# Fitting a minibinder to a cupin domain

A tryptophan sits in a loop at the edge of this site, next to a proline and near a short helix and several strands. It belongs to the target, an (S)-ureidoglycine aminohydrolase cupin domain-containing protein from Candidatus Aquiluna sp. IMCC13023. Every structure and binding effect here is predicted, and nothing has been measured.

Target sequence: MNLYETDVTNITEIMAGPWKAIKVVDATPGETLEFSTDGEEHGVFVIEGSFVATIPDGSTFEFKKDMSMTLASGGAASVVAGPEGFKICQVTMRVD

Starting binder, 88 residues: SKERKKYLKELYEHFVEFEKIAKLYLEEGVKEAESKSGDLSFKIEGGNVYIENEKTGKRMRISEENLRKWWEVLPSVIDAIKKNYLSQ

Here is the predicted structure of the unmutated complex.
């Protein structure tokens, strides 16, 4: 995984609530990422660019600026950055 | 879910106040300021930026380098959360 990251997770240590991590992730065109969750959920907010997500049943979904992808605990997605790459905010919440 | 919406609304409100403090510090050169969101207080004190949880008494200092990283993304993150929160 060759990503430019702005790791801003330190503020989750001082916040109330279920927050585990808040990250900004950049990807270059065509770059792939794998997302999976166990005991947590991801909210992925697209700031710039786009990606296509493939879930285990083979279904694909395109996400672009102002959209979000939610990955519930036990979920997985293979993500491929679109032709302009992407910038996302990934919010991770603990779930029990 | 409704619980996710509640947490995202709280996060949105925190980031809005954090953005205000970042702007005052980085663009306006303000040396003393405070903004509040729930139990969090975002402060400029003695030329340093802090986040304080007033319920727990915990406090963290934000370096100028990290504040610039937040400042670069906060407007876009705030907008993205707002759009997705309101669409639900």
């Amino acid at each position: 995984m060759n990503l430019y990251e702005t790791d801003v997770t330190n503020i989750t240590e001082i916040m109330a609530g279920p927050w585990k991590a808040i990250k900004v992730v950049d990807a270059t065109p065509g770059e792939t990422l794998e997302f999976s969750t166990d005991g947590e959920e991801h909210g992925v907010f697209v700031i710039e660019g786009s990606f296509v997500a493939t879930i285990p049943d083979g279904s694909t979904f395109e996400f672009k600026k102002d959209m979000s992808m939610t990955l519930a605990s036990g979920g997985a997605a293979s993500v491929v950055a679109g032709p302009e790459g992407f910038k996302i905010c990934q919010v991770t919440m603990r779930v029990d | 879910s409704k619980e996710r919406k509640k947490y995202l609304k709280e996060l949105y409100e925190h980031f809005v106040e954090f953005e205000k403090i970042a702007k005052l510090y980085l663009e306006e050169g303000v040396k003393e300021a405070e903004s509040k969101s729930g139990d969090l207080s975002f402060k400029i004190e003695g030329g340093n930026v802090y986040i304080e949880n007033e319920k727990t008494g915990k406090r963290m200092r934000i370096s100028e380098e990290n504040l610039r990283k937040w400042w670069e993304v906060l407007p876009s993150v705030i907008d993205a959360i707002k759009k997705n929160y309101l669409s639900q």

The binder's helix 1 lies against that tryptophan, the target's Trp19. Its strands meet the target's Ile14, and its helix 2 crosses the target's Phe45. Each step applies several mutations to the parent sequence, meaning the best binder so far, and is compared with it. Because mutations arrive together, explanations are inferences.

## The helices and the neighbouring strand

Q: What do L8R in helix 1 and I81L and N84Q in helix 2 do to the starting binder?

A: Computed binding goes up, and this becomes the parent sequence. Binder positions 8 and 81 let go of the target's Phe45, while Tyr85 picks it up. Gln84 lacks asparagine's hydrogen bonds to the target's Asp66 and Ser68, but lies along Phe45, Asp66, Met67 and Ser68. Its longer reach may suit this surface.

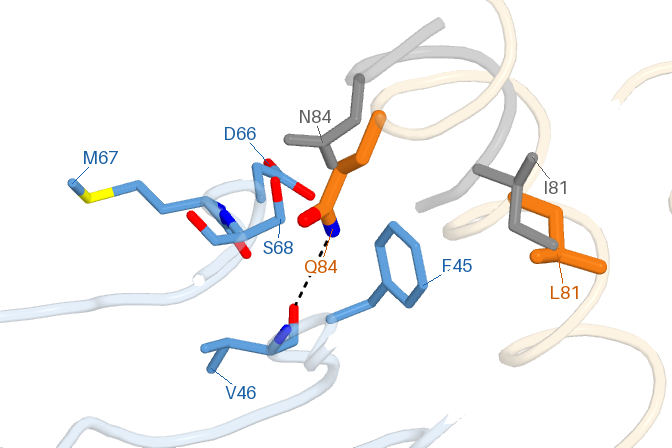
N84Q and I81L near Phe45, Asp66 and Ser68, with old side chains gray, new ones orange and target residues blue. These views use one predicted model apiece and draw its polar contacts as dashes; the description keeps to bonds found in a majority of the models.

Q: How does the binder fare with Y7V, R8L and L40T?

A: It ranks worse. Binder Val7 keeps the target's Pro18 and Trp19 and adds Met93, but loses Gly17, while Leu8 only grazes Phae45's side of the site. Binder Thr40 gains a hydrogen bond to the target's Ala16 backbone, which may not repay the packing lost by binder Arg4, Leu11 and Tyr85.

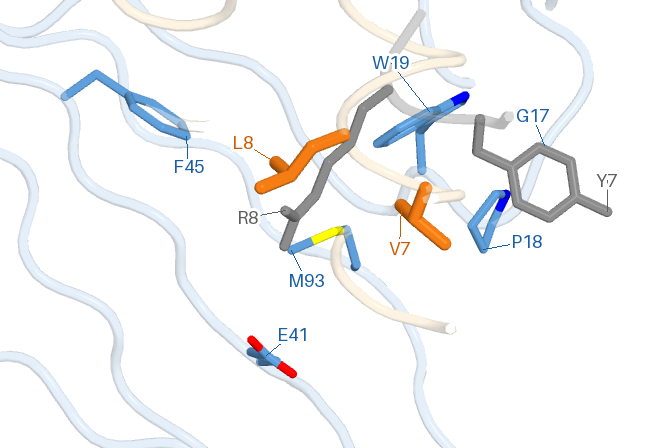
Y7V and R8L beside the target's Pro18, Trp19 and Phe45.

Q: What follows from E52A and N53G in strand 3, with K83P in helix 2?

A: The modelled interaction gets weaker. Binder Gly53 cannot make asparagine's hydrogen bond to the target's Ile14 backbone, although Thr56 supplies one. Binder Ile51 also slips off Ile14. Glycine can loosen a strand and proline can disrupt a helix, so the cost may lie in the binder's own fold.

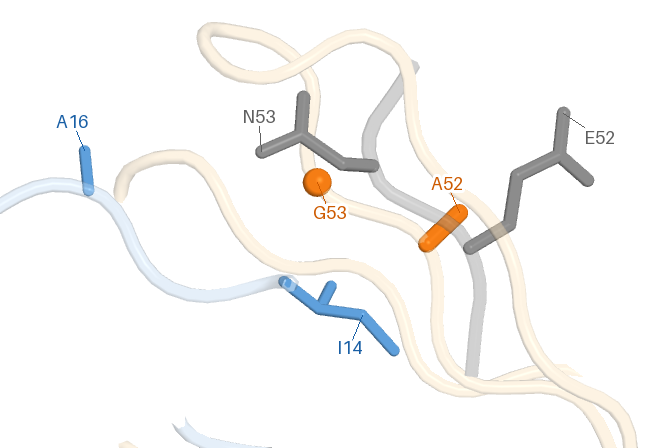
N53G and E52A near the target's Ile14 and Ala16.

Q: Does the combination of R8I, N66S and Q84K help or hurt?

A: Computed binding goes down. Binder Lys84 keeps the target's Phe45 and hydrogen-bonds to Thr70, but leaves the stretch from Asp66 to Ser68. Binder Ser66 loosens its hold on the target's Val8, and Ile8 merely brushes Trp19. The new bond seems insufficient to cover the lost packing.

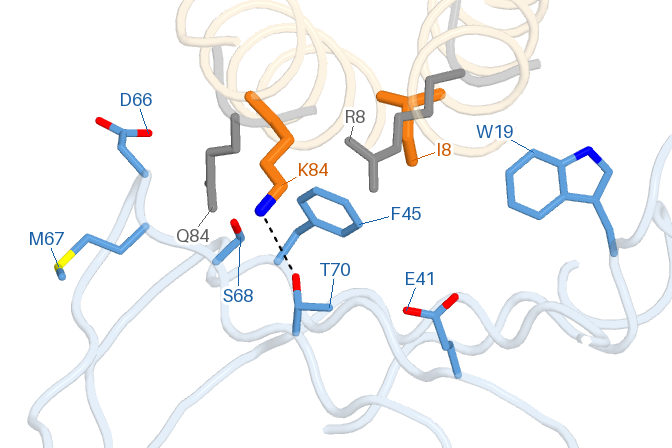
Q84K and R8I with the target's Trp19, Phe45, Ser68 and Thr70.

Q: What happens with R4K, L40A and Q84D?

A: This variant is predicted to bind more weakly, and its pose moves. Binder Lys4 preserves the salt bridge to the target's Glu41 but loses Met93, and Ala40 has no lasting contact. Binder Asp84 retains only Phe45. A short acidic side chain may be ill suited to a spot near the target's Asp66.

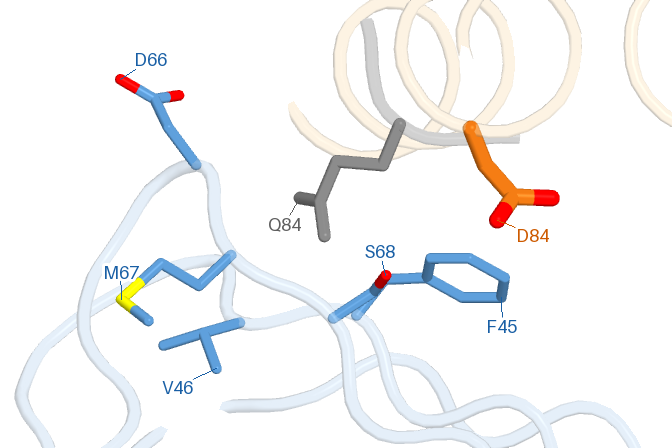
Q84D near the target's Phe45, Asp66 and Ser68.

Q: Where do E10I, V77Y and Y85G leave the binder?

A: It ranks far worse. Binder Tyr77 reaches the target's Phe45 and Val91 as well as Cys89, which valine already touches. Meanwhile Gly85 gives up Trp19 and Phe45, and helix 1 loses contacts with Gly17 and Met15. The bulky tyrosine may crowd the interface, though removing the ring at 85 could also be responsible.

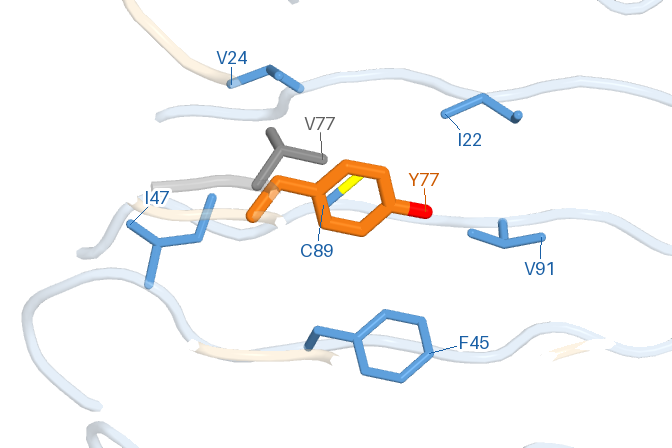
V77Y among the target's Phe45, Cys89 and Val91.

Q: What is the effect of L11V, L40W and E72D?

A: Computed binding drops sharply, with a changed pose. Binder Leu11 nestles among the target's Met15, Trp19 and Ile22, whereas valine touches Trp19 and Val91. The shorter side chain probably underfills this hydrophobic patch. Binder Trp40 adds bulk against Met15, and position 72 stays clear of the target.

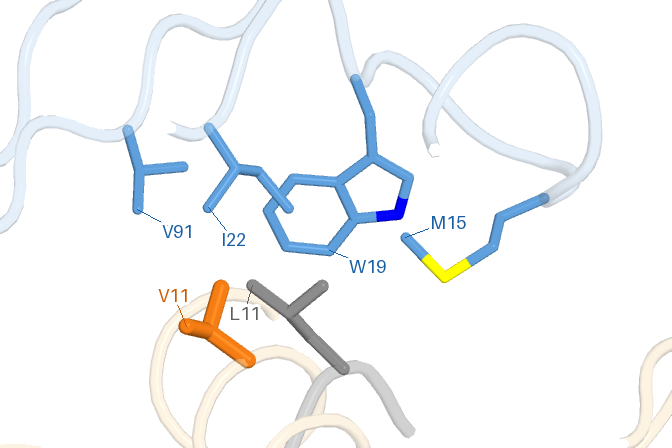
L11V with the target's Met15, Trp19, Ile22 and Val91.

## Around the target's Ile14, Trp19 and Ser68

Q: What comes of R8Y in helix 1, with N53S and M60E in the strands?

A: The modelled interaction gets stronger, and all three mutations enter the parent sequence. Binder Tyr8 rests against the target's Trp19, which arginine only skims, and this aromatic contact is a plausible gain. The other contacts offer little explanation. Binder Ser53 loses the hydrogen bond to the target's Ile14, and Glu60 keeps Ile14 but gives up Thr9 through Ile11 and sits near the like-charged Glu13.

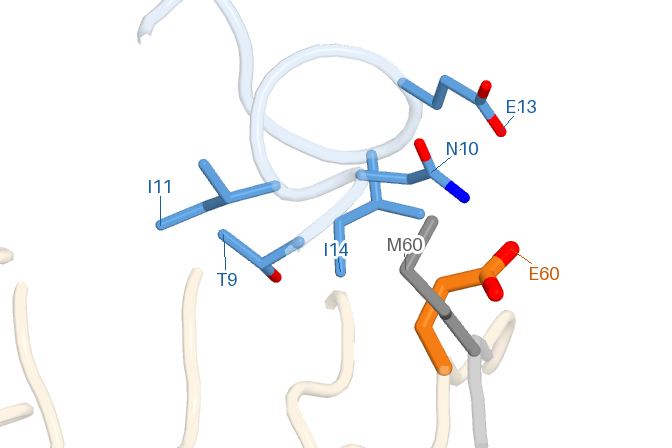
M60E beside the target's Ile11, Glu13 and Ile14.

Q: What if S53N and Q84N restore two original asparagines, alongside E72K?

A: The variant ranks worse. Binder Asn53 again hydrogen-bonds to the target's Ile14 backbone, and Asn84 to Ser68, while Lys72 makes no lasting contact. Binder Arg4 loses Met93, but the contacts give no clear reason for the decline. Extra hydrogen bonds need not pay, since polar groups must shed water to form them.

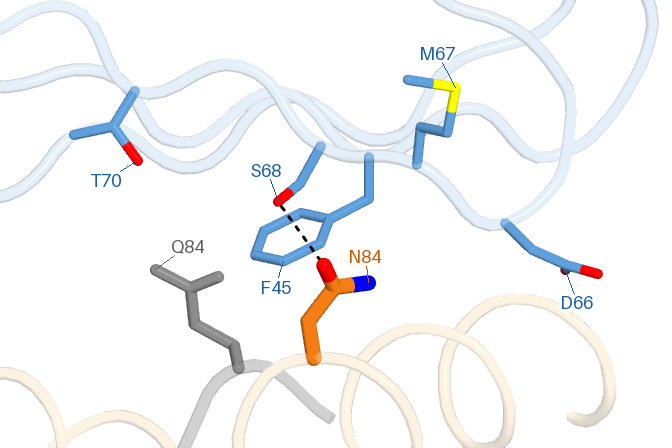
Q84N near the target's Phe45 and Ser68.

Q: How do R4Q, Y8E and A80E play out?

A: Computed binding goes down steeply, and the binder cannot be placed reliably. In the parent sequence, Arg4 pairs with the target's Glu41, Tyr8 meets Trp19 and Ala80 lies against Phe45. The mutations remove that charge pair and put acids beside two aromatic rings, any of which could be costly.

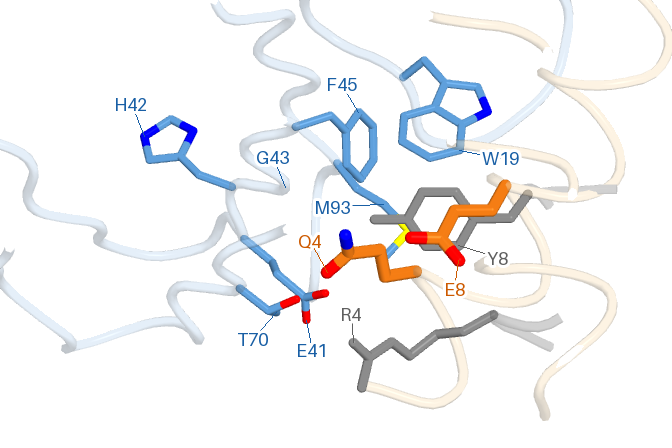
R4Q and Y8E laid onto the parent's pose, near the target's Trp19, Glu41 and Met93.

Q: What about Y8R, S53A and E60Q?

A: Computed binding stays about level, so the parent sequence is kept. Binder Arg8 has only a light touch on the target's Trp19, and Ala53, like serine, skims Ile14. Binder Gln60 removes the like charge near Glu13 and adds contact with Thr9. Losses and gains may cancel, and tyrosine at 8 appears replaceable.

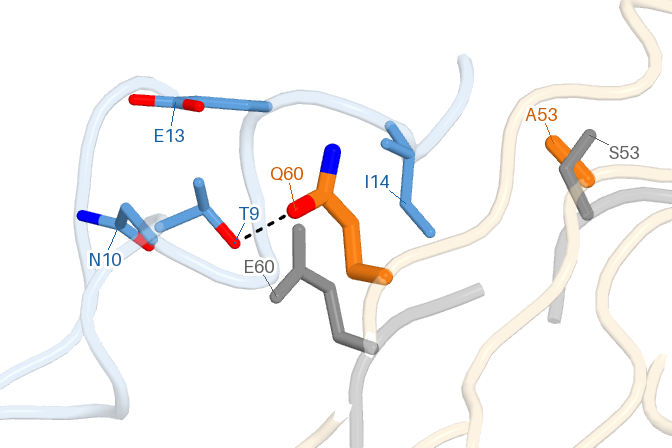
E60Q and S53A by the target's Thr9, Glu13 and Ile14.

Q: How does the binder respond to R4N, L11Y and Q84L?

A: It is predicted to bind much more weakly, in an altered pose. Binder Asn4 loses the salt bridge to the target's Glu41, while Leu84 stays on Phe45. Binder Tyr11 hydrogen-bonds to the Trp19 backbone but trades Ile22 for Met93. Together with step 7, this suggests that leucine's size and shape suit the patch.

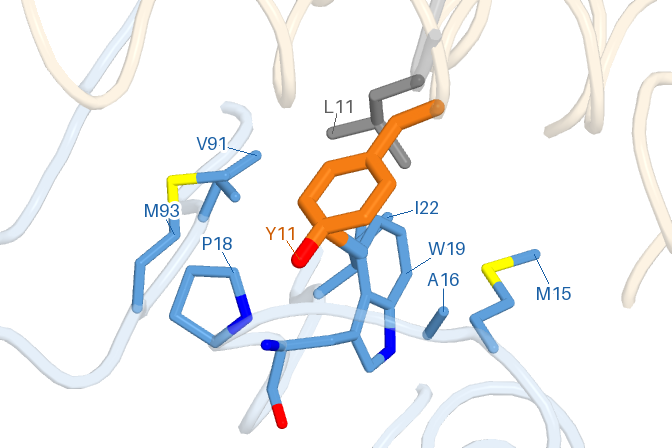
L11Y among the target's Met15, Trp19, Ile22 and Met93.

Q: What do I51N, E60A and V73A bring?

A: The modelled interaction weakens. Binder Asn51 keeps the target's Ile14 but loses Ile11, Ala60 leaves Ile14, and Ala73 leaves Ile47. Each mutation strips nonpolar contact from an isoleucine, which probably outweighs any relief from removing the acid near the target's Glu13.

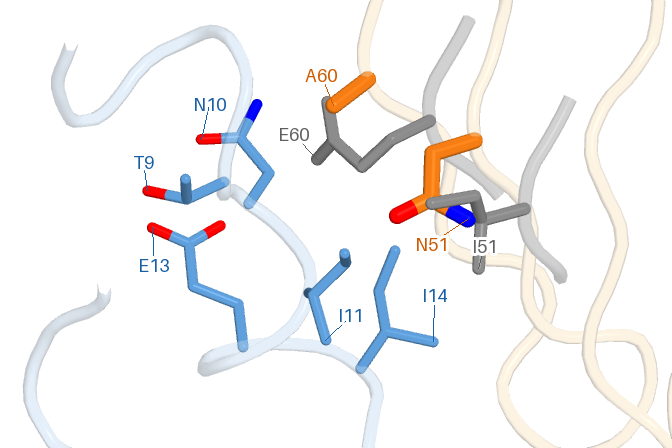
I51N and E60A near the target's Ile11, Glu13 and Ile14.

## The rim and the face of helix 2

Q: What results from Y7K, E60D and S76D?

A: The variant is predicted to bind more tightly and becomes the parent sequence, with a shifted pose. Binder Asp76 keeps serine's contact with the target's Ile47 and adds a salt bridge to Lys87, a likely contributor. Binder Lys7 still lies along Pro18 and Trp19, and Asp60 holds Ile14 without the close approach to Glu13. Binder Tyr8 moves from Trp19 to Met93.

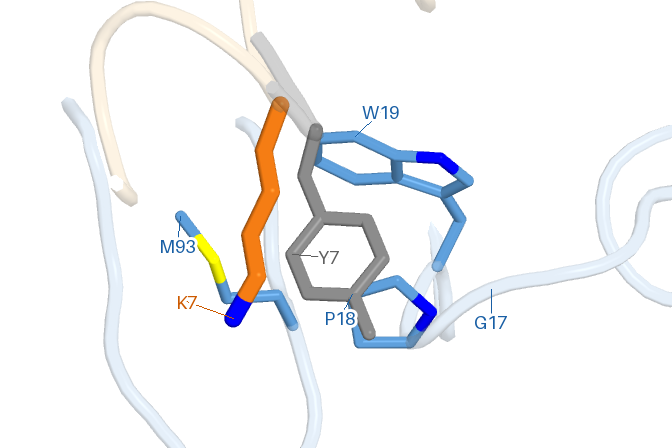
Y7K beside the target's Pro18 and Trp19.

Q: How do S53Y, N66Y and Q84G compare with that parent?

A: They rank worse. Binder Tyr66 gains contact with the target's Val8, but Tyr53 sits more loosely against Ile14 than serine does. Binder Gly84 gives up glutamine's packing against Phe45 and the hydrogen bond it makes to Ser68 in this parent. Glycine may also destabilize the end of the helix.

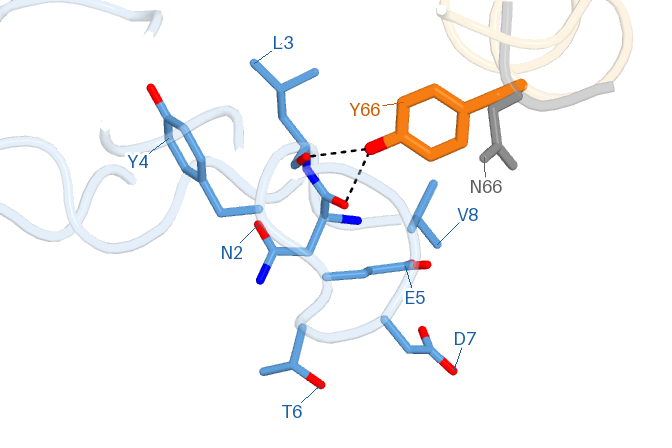
N66Y near the target's Glu5 and Val8.

Q: What happens when D60V, N66E and Q84N come together?

A: Computed binding goes down. Binder Val60 keeps the target's Ile14, and Glu66 gains a hydrogen bond to Thr9. Binder Asn84 holds Phe45 but misses Ser68, while Lys55 and Thr56 lose contacts with Ala16 and Ile14. These losses may explain the result, although step 9 shows that reaching Ser68 is no guarantee.

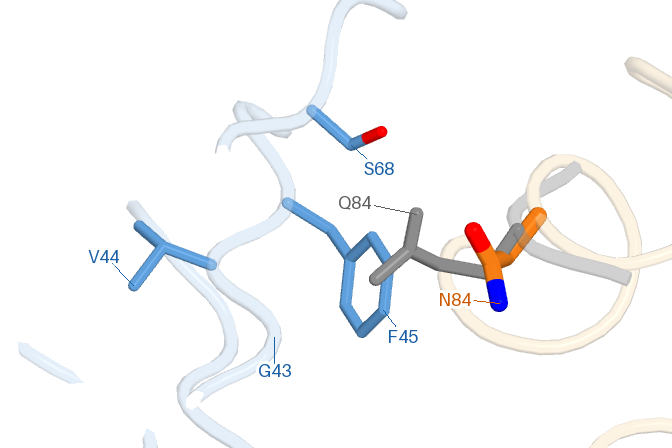
Q84N with the target's Phe45 and Ser68.

Q: What is the outcome of S53N, N66E and W70R?

A: The variant ranks far worse, and no trustworthy pose emerges. In the parent sequence, Trp70 covers the target's Ile11. The other two mutations each appear in earlier variants with milder declines, so suspicion falls on swapping this large hydrophobic ring for a charged side chain.

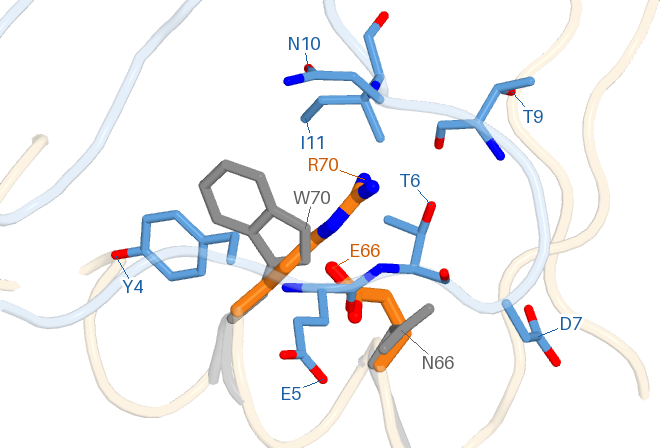
W70R and N66E laid onto the parent's pose, near the target's Glu5, Thr9 and Ile11.

Q: What do K7Q, V77S and L81V do?

A: The modelled interaction gets much weaker. Binder Gln7 keeps the target's Pro18 and Trp19, but Ser77 only grazes Cys89, where valine sits snugly, and Val81 loses leucine's faint touch on Val91. A small polar group at 77 probably suits this nonpolar surface poorly, and valine at 81 may weaken the helix.

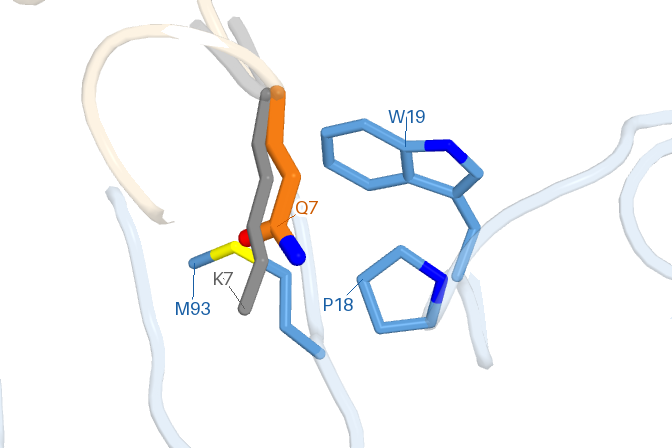
K7Q beside the target's Pro18, Trp19 and Met93.

## The whole interface

The best design comes from step 14. It ranks far better than the start, has a confidently predicted interface, and carries Y7K, L8Y, N53S, M60D, S76D, I81L and N84Q.

Final sequence: SKERKKKYKELYEHFVEFEKIAKLYLEEGVKEAESKSGDLSFKIEGGNVYIESEKTGKRDRISEENLRKWWEVLPDVIDALKKQYLSQ

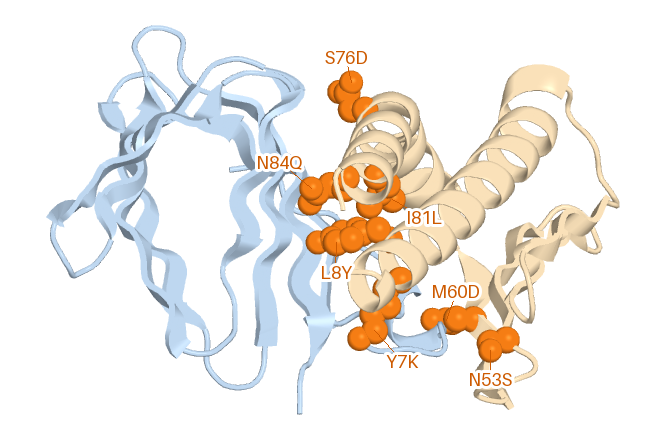
The final complex, with the target pale blue, the binder pale orange and side chains that differ from the start as orange spheres.

The predictions favor a well-fitted hydrophobic centre. That means leucine at binder position 11 against the target's Met15, Trp19, Ile22 and Val91, and Phe15, Ile51 and Trp70 around the target's Ile11. In helix 2, they favor the compact Val73 against the target's Val24, Val77 against Cys89, and Ala80 against Phe45.

At the rim, they favor complementary charges: binder Arg4 with the target's Glu41, Asp76 with Lys87, and Lys83 with Asp66. Glutamine is preferred at binder position 84, where it spans the target's Phe45 and Ser68. Positions 7, 8, 53 and 60 appear more flexible in what they accept.

Although no mutation is tested alone, the predictions argue against resizing binder positions 11 or 77, putting charge at 70 or 80, removing the positive charge at 4, and trading nonpolar packing for an extra hydrogen bond.